A glycine lies exposed on a helix of the target, the PucR C-terminal helix-turn-helix domain-containing protein from Selenomonas ruminantium. Having no side chain, it leaves a shallow dip among larger neighbours, and the binder, a nanobody, sits across it. Nothing here has been assayed; all structures and effects on binding are a model's predictions.

Target sequence: MSLGRFHHPENGITCYEDLGVLKLLSHIRIEELDDFVQETLGPLVAYDDANKTDYLRTLEIYFQENESLPKAAERMFIHANTLRNRLKKIQDVLGVDLNRADRRVRFYVACQALRIIQHP

Starting nanobody: QVQLQESGGGLVQPGGSLRLSCAASGSTSSINYMGWYRQVPGKERELVATITSDGLTTFADSARGRFTISRGNAKNTVYLQMNNLKPEDTAVYYCWSLYRGRPFRVTWGQGTQVTVSS

Structure prediction before any mutation:
């Protein structure tokens, strides 16, 4: 039985589910977060700068919409096929298969770390 | 603030080798991540190889097994050793770096031409 992580919100511990990864990351030194983000997302940052694209933002929205292609495409006001093509390019640039949960967790965490770096 | 200067490009026959160098100068104390991109005229700039300050490397599929990337002792110089060069490796090669503390701050060199001709 977990120590308090599954209790009702009124005891304050269940806030982890609402703040989870961000709360854990907020205790890490900003230099370490920055190193992790640069190592993980750096190739995509460089691609966007070189080619005048916004694929890093596309990846962030995709994760924010719980990896739902229809919901992310709707939010970005683009067709689902356009988003699918962007995600394919993102995967090529990052060298990752985002359809595998065990591979995409690193990139999800990097996007959360980026939010902390931008809003310290 | 950070300036990157590539060198080592040139003309080489298929199967040959070249070693590219990239020297960073200026405010270099926070460079964490460096690498190489390349561009054929009319096409998107594409990744070749990257290296972290800790020496962790990545390679595009087209470069894997033929190219190696390394850092100099001061960590502000990066080398790309290119072996078994093919005509499709012909491009302008750009050094790039990411600045520690500002993950969206990218600096590019001016590029060095690599030409592999039969």
């Amino acid at each position: 039985m977990s120590l308090g992580r599954f209790h009702h919100p009124e005891n304050g511990i269940t806030c982890y589910e609402d703040l989870g990864v961000l709360k854990l990351l907020s205790h890490i030194r900003i230099e370490e977060l920055d190193d992790f983000v640069q190592e993980t997302l750096g190739p995509l940052v460089a691609y966007d700068d070189a080619n005048k694209t916004d694929y890093l933002r596309t990846l962030e929205i995709y994760f924010q919409e719980n990896e739902s292609l229809p919901k992310a495409a709707e939010r970005m006001f683009i067709h689902a096929n356009t988003l699918r093509n962007r995600l394919k390019k993102i995967q090529d640039v990052l060298g990752v298969d985002l359809n595998r949960a065990d591979r995409r967790v690193r990139f999800y965490v990097a996007c959360q770390a980026l939010r902390i770096i931008q809003h310290p | 603030q950070v300036q990157l200067q590539e060198s080592g490009g040139g003309l080489v026959q298929p199967g040959g080798s070249l070693r590219l160098s990239c020297a960073a100068s200026g405010s270099t104390s926070s460079i964490n991540y460096m690498g190489w991109y390349r561009q054929v005229p009319g096409k998107e700039r594409e990744l070749v190889a990257t290296i972290t300050s800790d020496g962790l490397t990545t390679f595009a599929d087209s470069a894997r097994g033929r190219f190696t990337i390394s850092r100099g002792n001061a960590k502000n110089t990066v080398y790309l050793q290119m072996n078994n060069l093919k005509p499709e490796d012909t491009a302008v090669y750009y050094c790039w770096s990411l600045y520690r503390g500002r993950p969206f701050r990218v600096t590019w060199g001016q590029g060095t031409q690599v030409t592999v001709s039969s």

Numbering runs sequentially along each chain, not by an antibody scheme. The glycine is the target's G42, with D34, D35, Q38 and E39 on one side and P43, V45 and A46 on the other. Replacements are always in the binder, and each mutant is built on, and compared with, the current lead.

## Mutant 1: position 98

L98, in CDR3, packs against the target's Q38 and G42. When you change L to R at position 98, predicted affinity falls sharply. No reliable pose emerges, but a long, charged side chain probably fits badly so close to the helix.

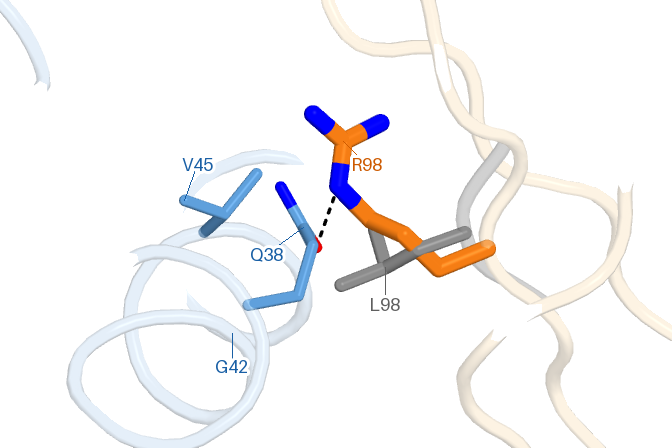
L to R at position 98 near the target's Q38, G42 and V45, with the old side chain gray, the new one orange and target residues blue. Here and below, any dashes link polar atoms that lie close in one sampled model; a bond that most other predictions lack is treated as absent in the text.

## Mutant 2: position 33

Y33, in CDR1, lies over the target's E39, G42 and P43. Predicted binding improves after Y to L at position 33, and this becomes the current lead. Leucine touches only G42, while the binder's R102 reaches the target's P120. A smaller side chain may let the binder settle more comfortably over the dip.

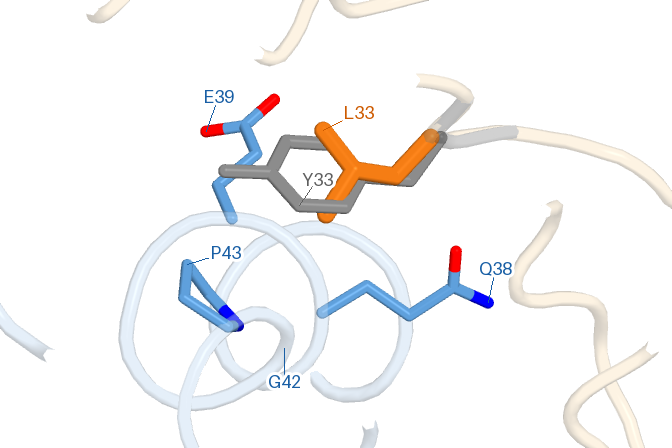
Y to L at position 33, with the target's Q38, E39, G42 and P43.

## Mutant 3: position 56

L56, in CDR2, has no steady contact. Following L to R at position 56, the modelled complex is about equally stable, so the lead stands. Arginine forms a salt bridge with the target's E39, and the binder's D54 no longer crowds that acid. Water may offset the benefit of an exposed charge pair.

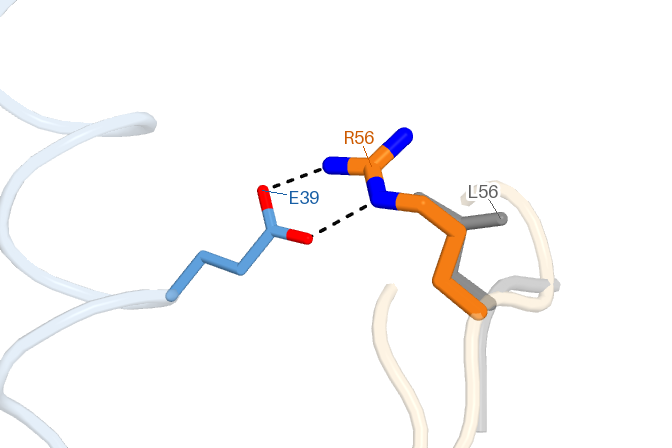
L to R at position 56, with the target's E39.

## Mutant 4: positions 52, 99 and 104

Here we combine T to W at position 52, Y to L at 99 and F to R at 104. T52 touches the target's E39, Y99 grazes Q38, and F104 covers D34, V37, Q38 and L114. The mutant is predicted to bind far more loosely. Tryptophan reaches the target's P43 and arginine pairs with D34, but the L114 contact goes, as does the salt bridge from the binder's E44 to the target's K89. No single replacement can be blamed.

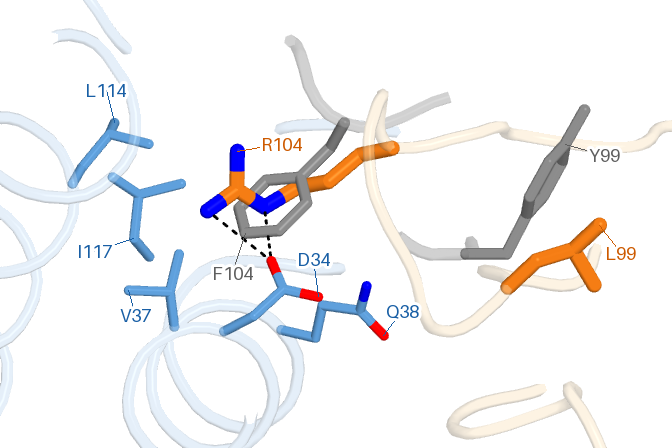
F to R at position 104 and Y to L at 99, with the target's D34, V37, Q38, L114 and I117.

## Mutant 5: positions 102 and 104

R102 rests on the target's I117 and P120, and F104 on the patch around V37 and L114. When you put in R to G at position 102 and F to L at 104, predicted affinity holds, and the lead is unchanged. Leucine moves to the target's V45, and the CDR3 backbone gains hydrogen bonds to D34 and Q38, perhaps compensating for lost packing.

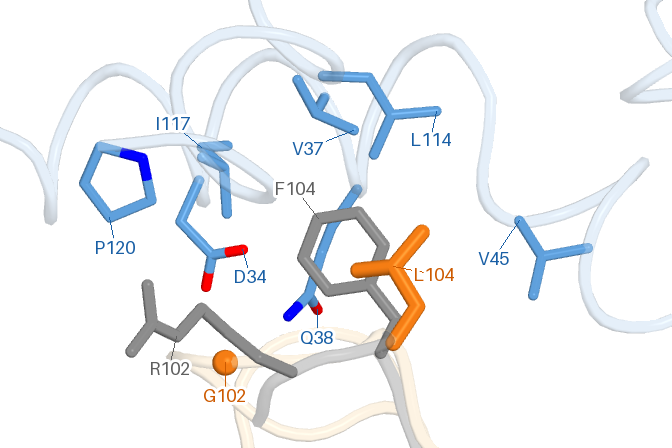
F to L at position 104 and R to G at 102, with the target's V37, V45, L114, I117 and P120.

## Mutant 6: positions 58 and 104

T58 has no steady contact, while F104 still covers the target's D34, V37, Q38 and L114. Predicted binding improves after T to N at position 58 with F to L at 104, and both carry forward. N58 has no steady partner either, but leucine finds the target's nonpolar V45 and L114. In CDR1, N32 now hydrogen-bonds to the target's D34, and the L33 backbone to Q38. Better seating may explain the gain, which belongs to the pair.

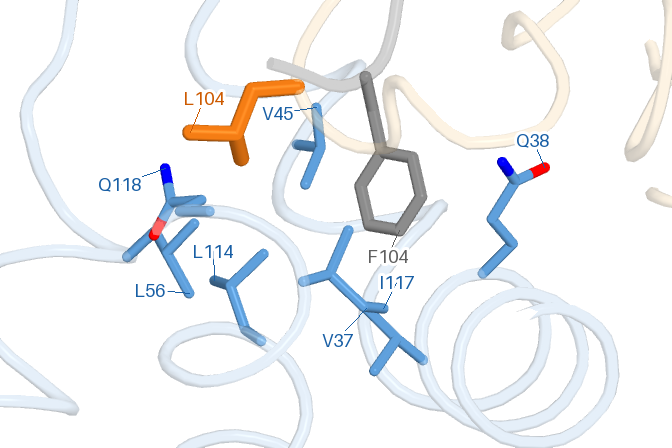
F to L at position 104, with the target's V37, Q38, V45 and L114.

## Mutant 7: position 33

L33 packs on the target's Q38 and bonds to it through the backbone. Following L to Y at position 33, the modelled complex is much less stable. The ring returns to the target's E39, G42 and P43, and CDR1 loses hydrogen bonds to D34 and Q38. Together with mutant 2, this suggests that tyrosine props the loop away from the helix.

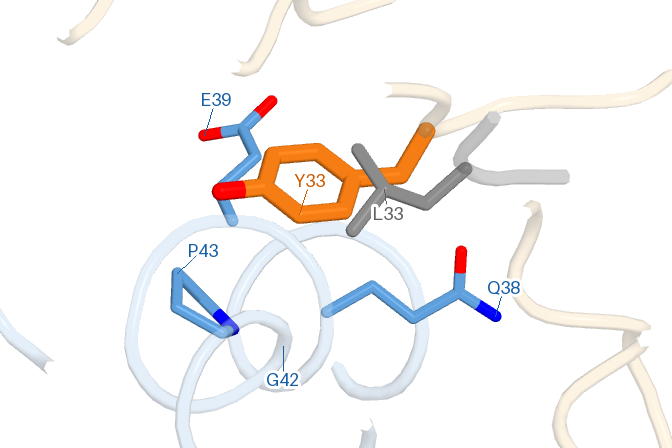
L to Y at position 33, with the target's Q38, E39, G42 and P43.

## Mutant 8: positions 33, 96 and 103

Take L to N at position 33, W to R at 96 and P to L at 103. The old residues touch, respectively, the target's Q38, its A46, and its V37, L114 and I117. Binding is expected to be far looser, and the pose is too uncertain to read. Polar groups replacing nonpolar packing could be responsible, but the effects cannot be separated.

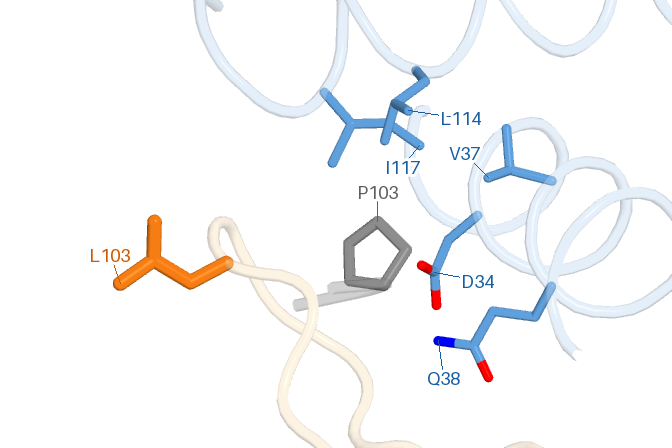
P to L at position 103, laid onto the earlier design's pose, with the target's V37, L114 and I117.

## Mutant 9: position 56

In the current lead, L56 touches the target's E39. When you change L to R at position 56, predicted affinity rises, giving a new lead. Arginine keeps the packing and adds a salt bridge to E39. The same replacement was neutral in mutant 3, so its value seems to depend on how the loop is already seated.

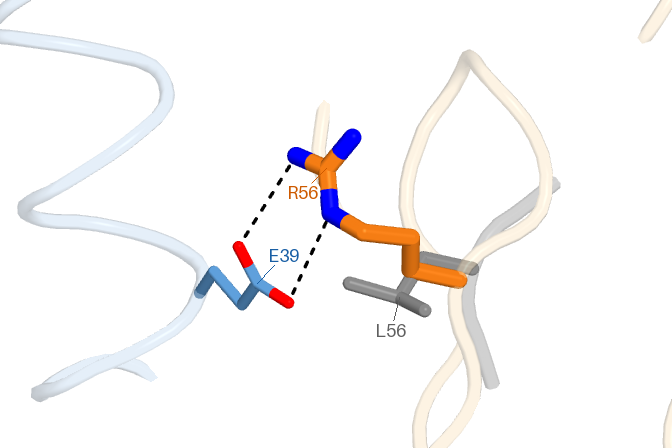
L to R at position 56, beside the target's E39.

## Mutant 10: positions 33 and 52

L33 covers the target's Q38 and G42, and T52 touches E39. Predicted binding deteriorates greatly after L to A at position 33 with T to Y at 52. Alanine hardly reaches Q38, and tyrosine spreads onto P43. Too little bulk at one position, too much at the other, or both could be at fault.

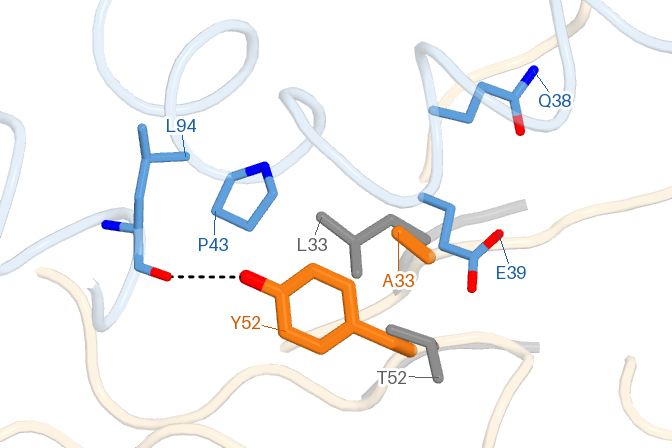
T to Y at position 52 and L to A at 33, with the old binder laid onto the new pose beside the target's Q38, E39 and P43.

## Mutant 11: positions 96, 98 and 103

W96 packs on the target's G42 and A46, L98 on Q38, and P103 on V37, Q38, L114 and I117. Following W to G at position 96, L to V at 98 and P to S at 103, the modelled complex is more stable, and all three enter the lead. Valine keeps Q38, while glycine and serine make no steady contact. The binder's L33 now reaches the target's P43, and T52 reaches Q38, so trimming CDR3 may let the other loops approach.

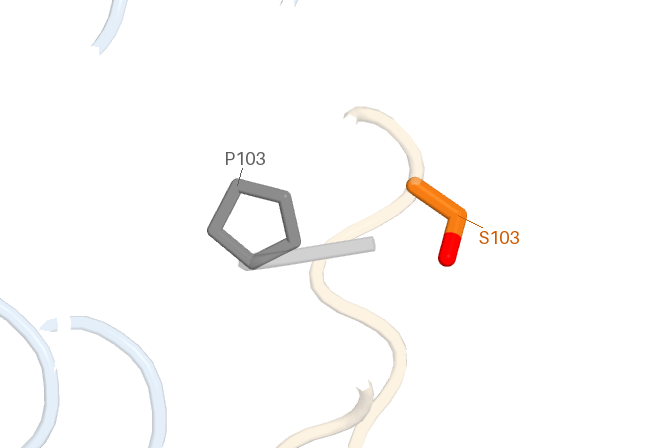
P to S at position 103, with the old binder laid onto the new pose and no target residue close enough to draw.

## Mutant 12: positions 52, 99 and 101

Now consider T to N at position 52, Y to R at 99 and G to H at 101. T52 packs on the target's Q38 and E39, the Y99 backbone bonds to Q38, and G101 skims D34 and I117. Predicted binding is far looser. Histidine finds the target's I30, but the other two barely make contact, and the binder's Y37 loses its hydrogen bond to the target's P43 backbone. Together they seem to unseat the binder.

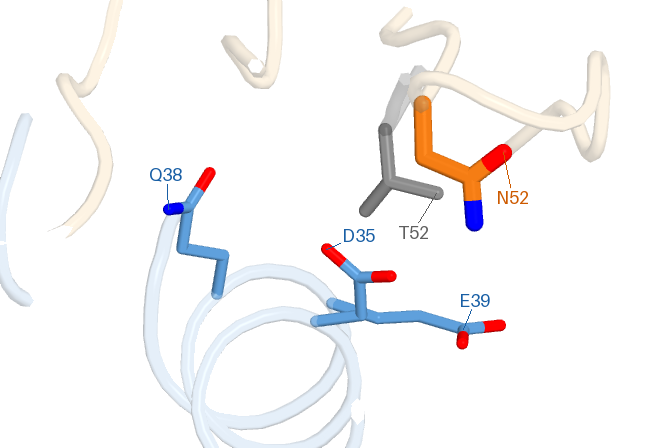
T to N at position 52, with the target's D35, Q38 and E39.

## Mutant 13: position 50

T50, in CDR2, only brushes the target's P43. When you change T to Y at position 50, predicted affinity falls steeply. The ring packs on P43, but CDR1 loses hydrogen bonds to the target's D34 and Q38. The added bulk probably acts as a wedge.

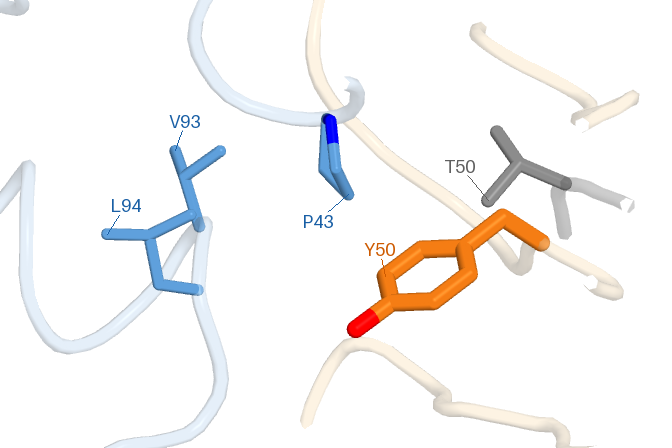
T to Y at position 50, with the target's P43, V93 and L94.

## Mutant 14: position 98

V98 packs on the target's Q38. Predicted binding deteriorates sharply after V to T at position 98. Threonine hydrogen-bonds to Q38, while the binder's L33 and Y37 lose their bonds to the target's Q38 and P43. Since valine and threonine are nearly the same shape, polarity is the likely problem.

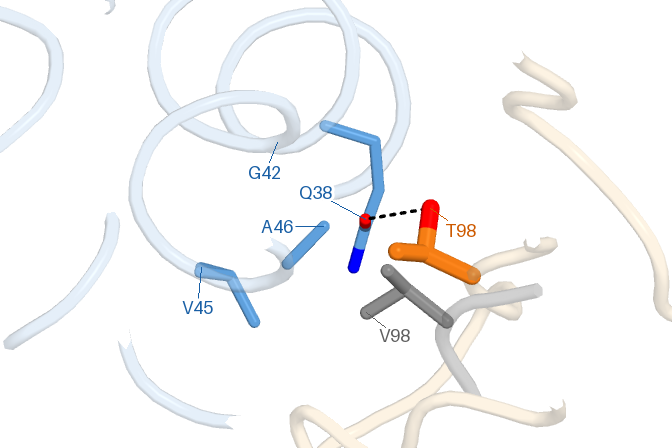
V to T at position 98, with the target's Q38, G42, V45 and A46.

## Mutant 15: positions 50 and 54

T50 grazes the target's P43, and D54 sits against the like-charged D35. Following T to N at position 50 and D to Y at 54, the modelled complex is less stable. Tyrosine removes the repulsion and hydrogen-bonds to the target's D35 and E39, while asparagine adds little. The binder's L33 and Y37 again lose their hydrogen bonds, which may outweigh the local gain.

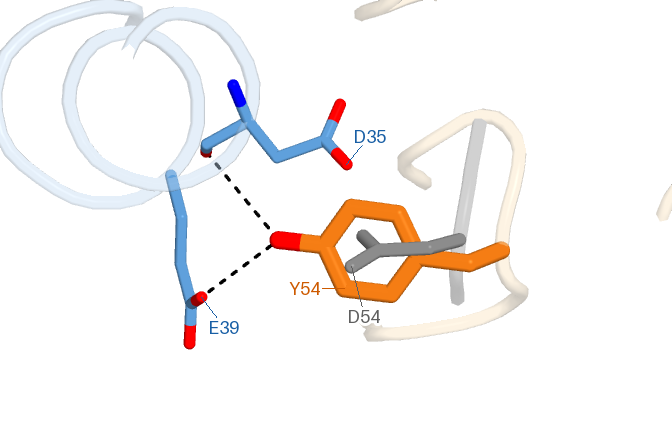
D to Y at position 54, with the target's D35 and E39.

## Mutant 16: position 101

G101 lightly touches the target's D34 and I117. With G to E at position 101, binding is predicted to be looser. Glutamate finds no steady partner, and the binder's N32 and Y37 lose bonds to the target's D34 and P43. The loop may need glycine's flexibility, or the nearby acids may repel the charge.

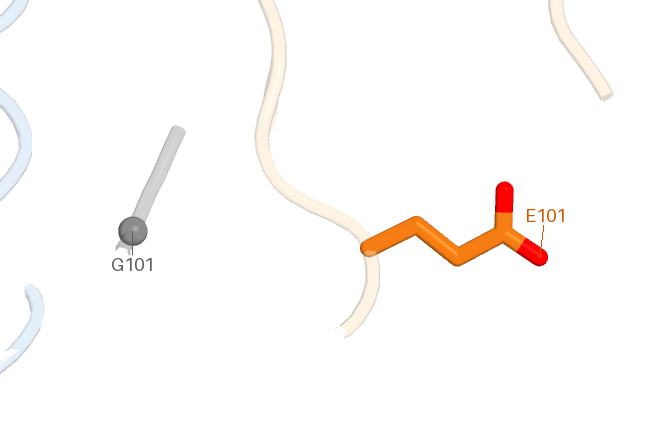
G to E at position 101, with the old binder laid onto the new pose and no target residue within drawing range.

## Mutant 17: positions 32, 100 and 104

N32 hydrogen-bonds to the target's D34 and D35, R100 pairs with D34, and L104 packs on V45 and L114. When you put in N to V at position 32, R to K at 100 and L to P at 104, predicted affinity holds, and the lead stays. Valine keeps only Q38, lysine pairs with D35, and proline loses contact. The binder's E46 takes over the salt bridge to the target's K89. The contacts do not explain why these losses cost so little.

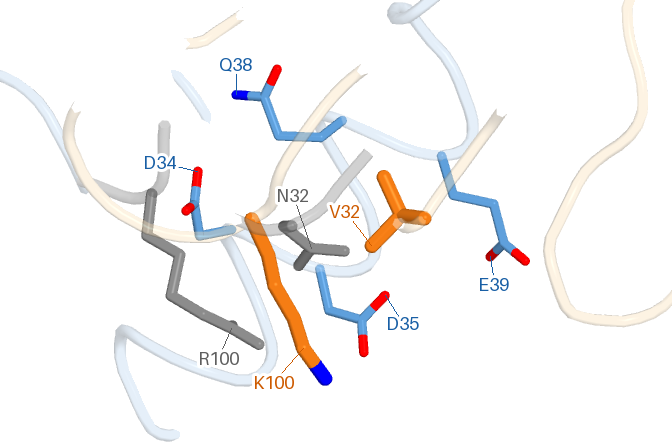
R to K at position 100 and N to V at 32, with the target's D34, D35, Q38 and E39.

## Mutant 18: positions 98 and 99

V98 and the Y99 backbone both meet the target's Q38. Predicted binding deteriorates greatly after V to T at position 98 with Y to F at 99. Phenylalanine keeps the backbone bond, but threonine again bonds to Q38 as the binder's L33 loses hold of it. Mutant 14 suggests that threonine alone could account for this.

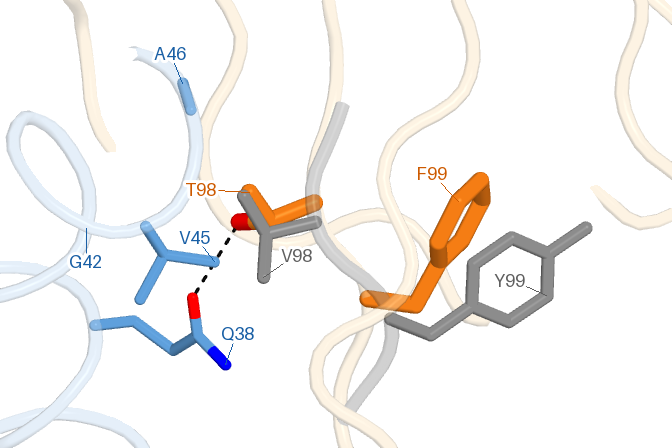
V to T at position 98 and Y to F at 99, with the target's Q38, G42, V45 and A46.

## Mutant 19: positions 56 and 98

R56 forms a salt bridge with the target's E39, and V98 packs on Q38. Following R to H at position 56 and V to R at 98, the modelled complex is much less stable. Histidine loses the bridge. Arginine bonds to the target's D34 and Q38, but the binder's L33 loses Q38 and P43. Either replacement may contribute, though arginine at 98 also fared badly alone.

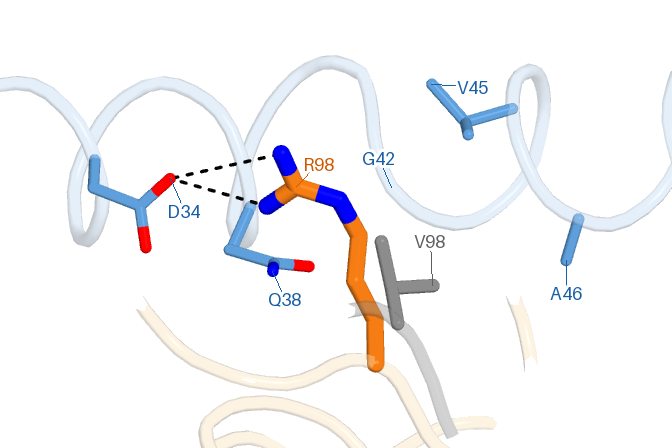
V to R at position 98, with the target's D34, Q38, G42, V45 and A46.

## What the target asks of a binder

The best design is mutant 11, with a confidently modelled interface and far better predicted binding than the start. It carries the new residues L33, R56, N58, G96, V98, S103 and L104.

Final sequence: QVQLQESGGGLVQPGGSLRLSCAASGSTSSINLMGWYRQVPGKERELVATITSDGRTNFADSARGRFTISRGNAKNTVYLQMNNLKPEDTAVYYCGSVYRGRSLRVTWGQGTQVTVSS

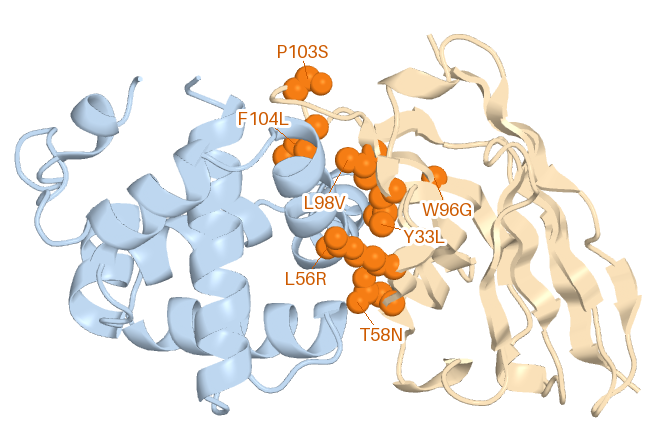
The final complex, with the target pale blue, the binder pale orange and side chains that differ from the start as orange spheres.

The predictions favor modest, nonpolar side chains over the target's Q38, G42 and P43: leucine at binder position 33, and valine or leucine at 98. The backbones of binder residues 33 and 99 then hydrogen-bond to Q38.

At the acidic edge, they favor arginine at binder position 56 for the target's E39, once the loop is seated. The binder's N32 and R100 meet the target's D34 and D35, and L104 covers V45 and L114, though these three appear more negotiable. Further along, the binder's Y37, E44, R45, V106 and W108 hold the target from P43 to N51, with E44 also reaching K89; these positions were never varied.

The predictions argue against tyrosine at binder positions 33 and 50, polar or charged side chains at 98, and glutamate at 101. Mutants with changes at 52 also fare badly, though always alongside other replacements. Above all, a new hydrogen bond or salt bridge seems a poor trade when it pulls CDR1 away from the target's Q38.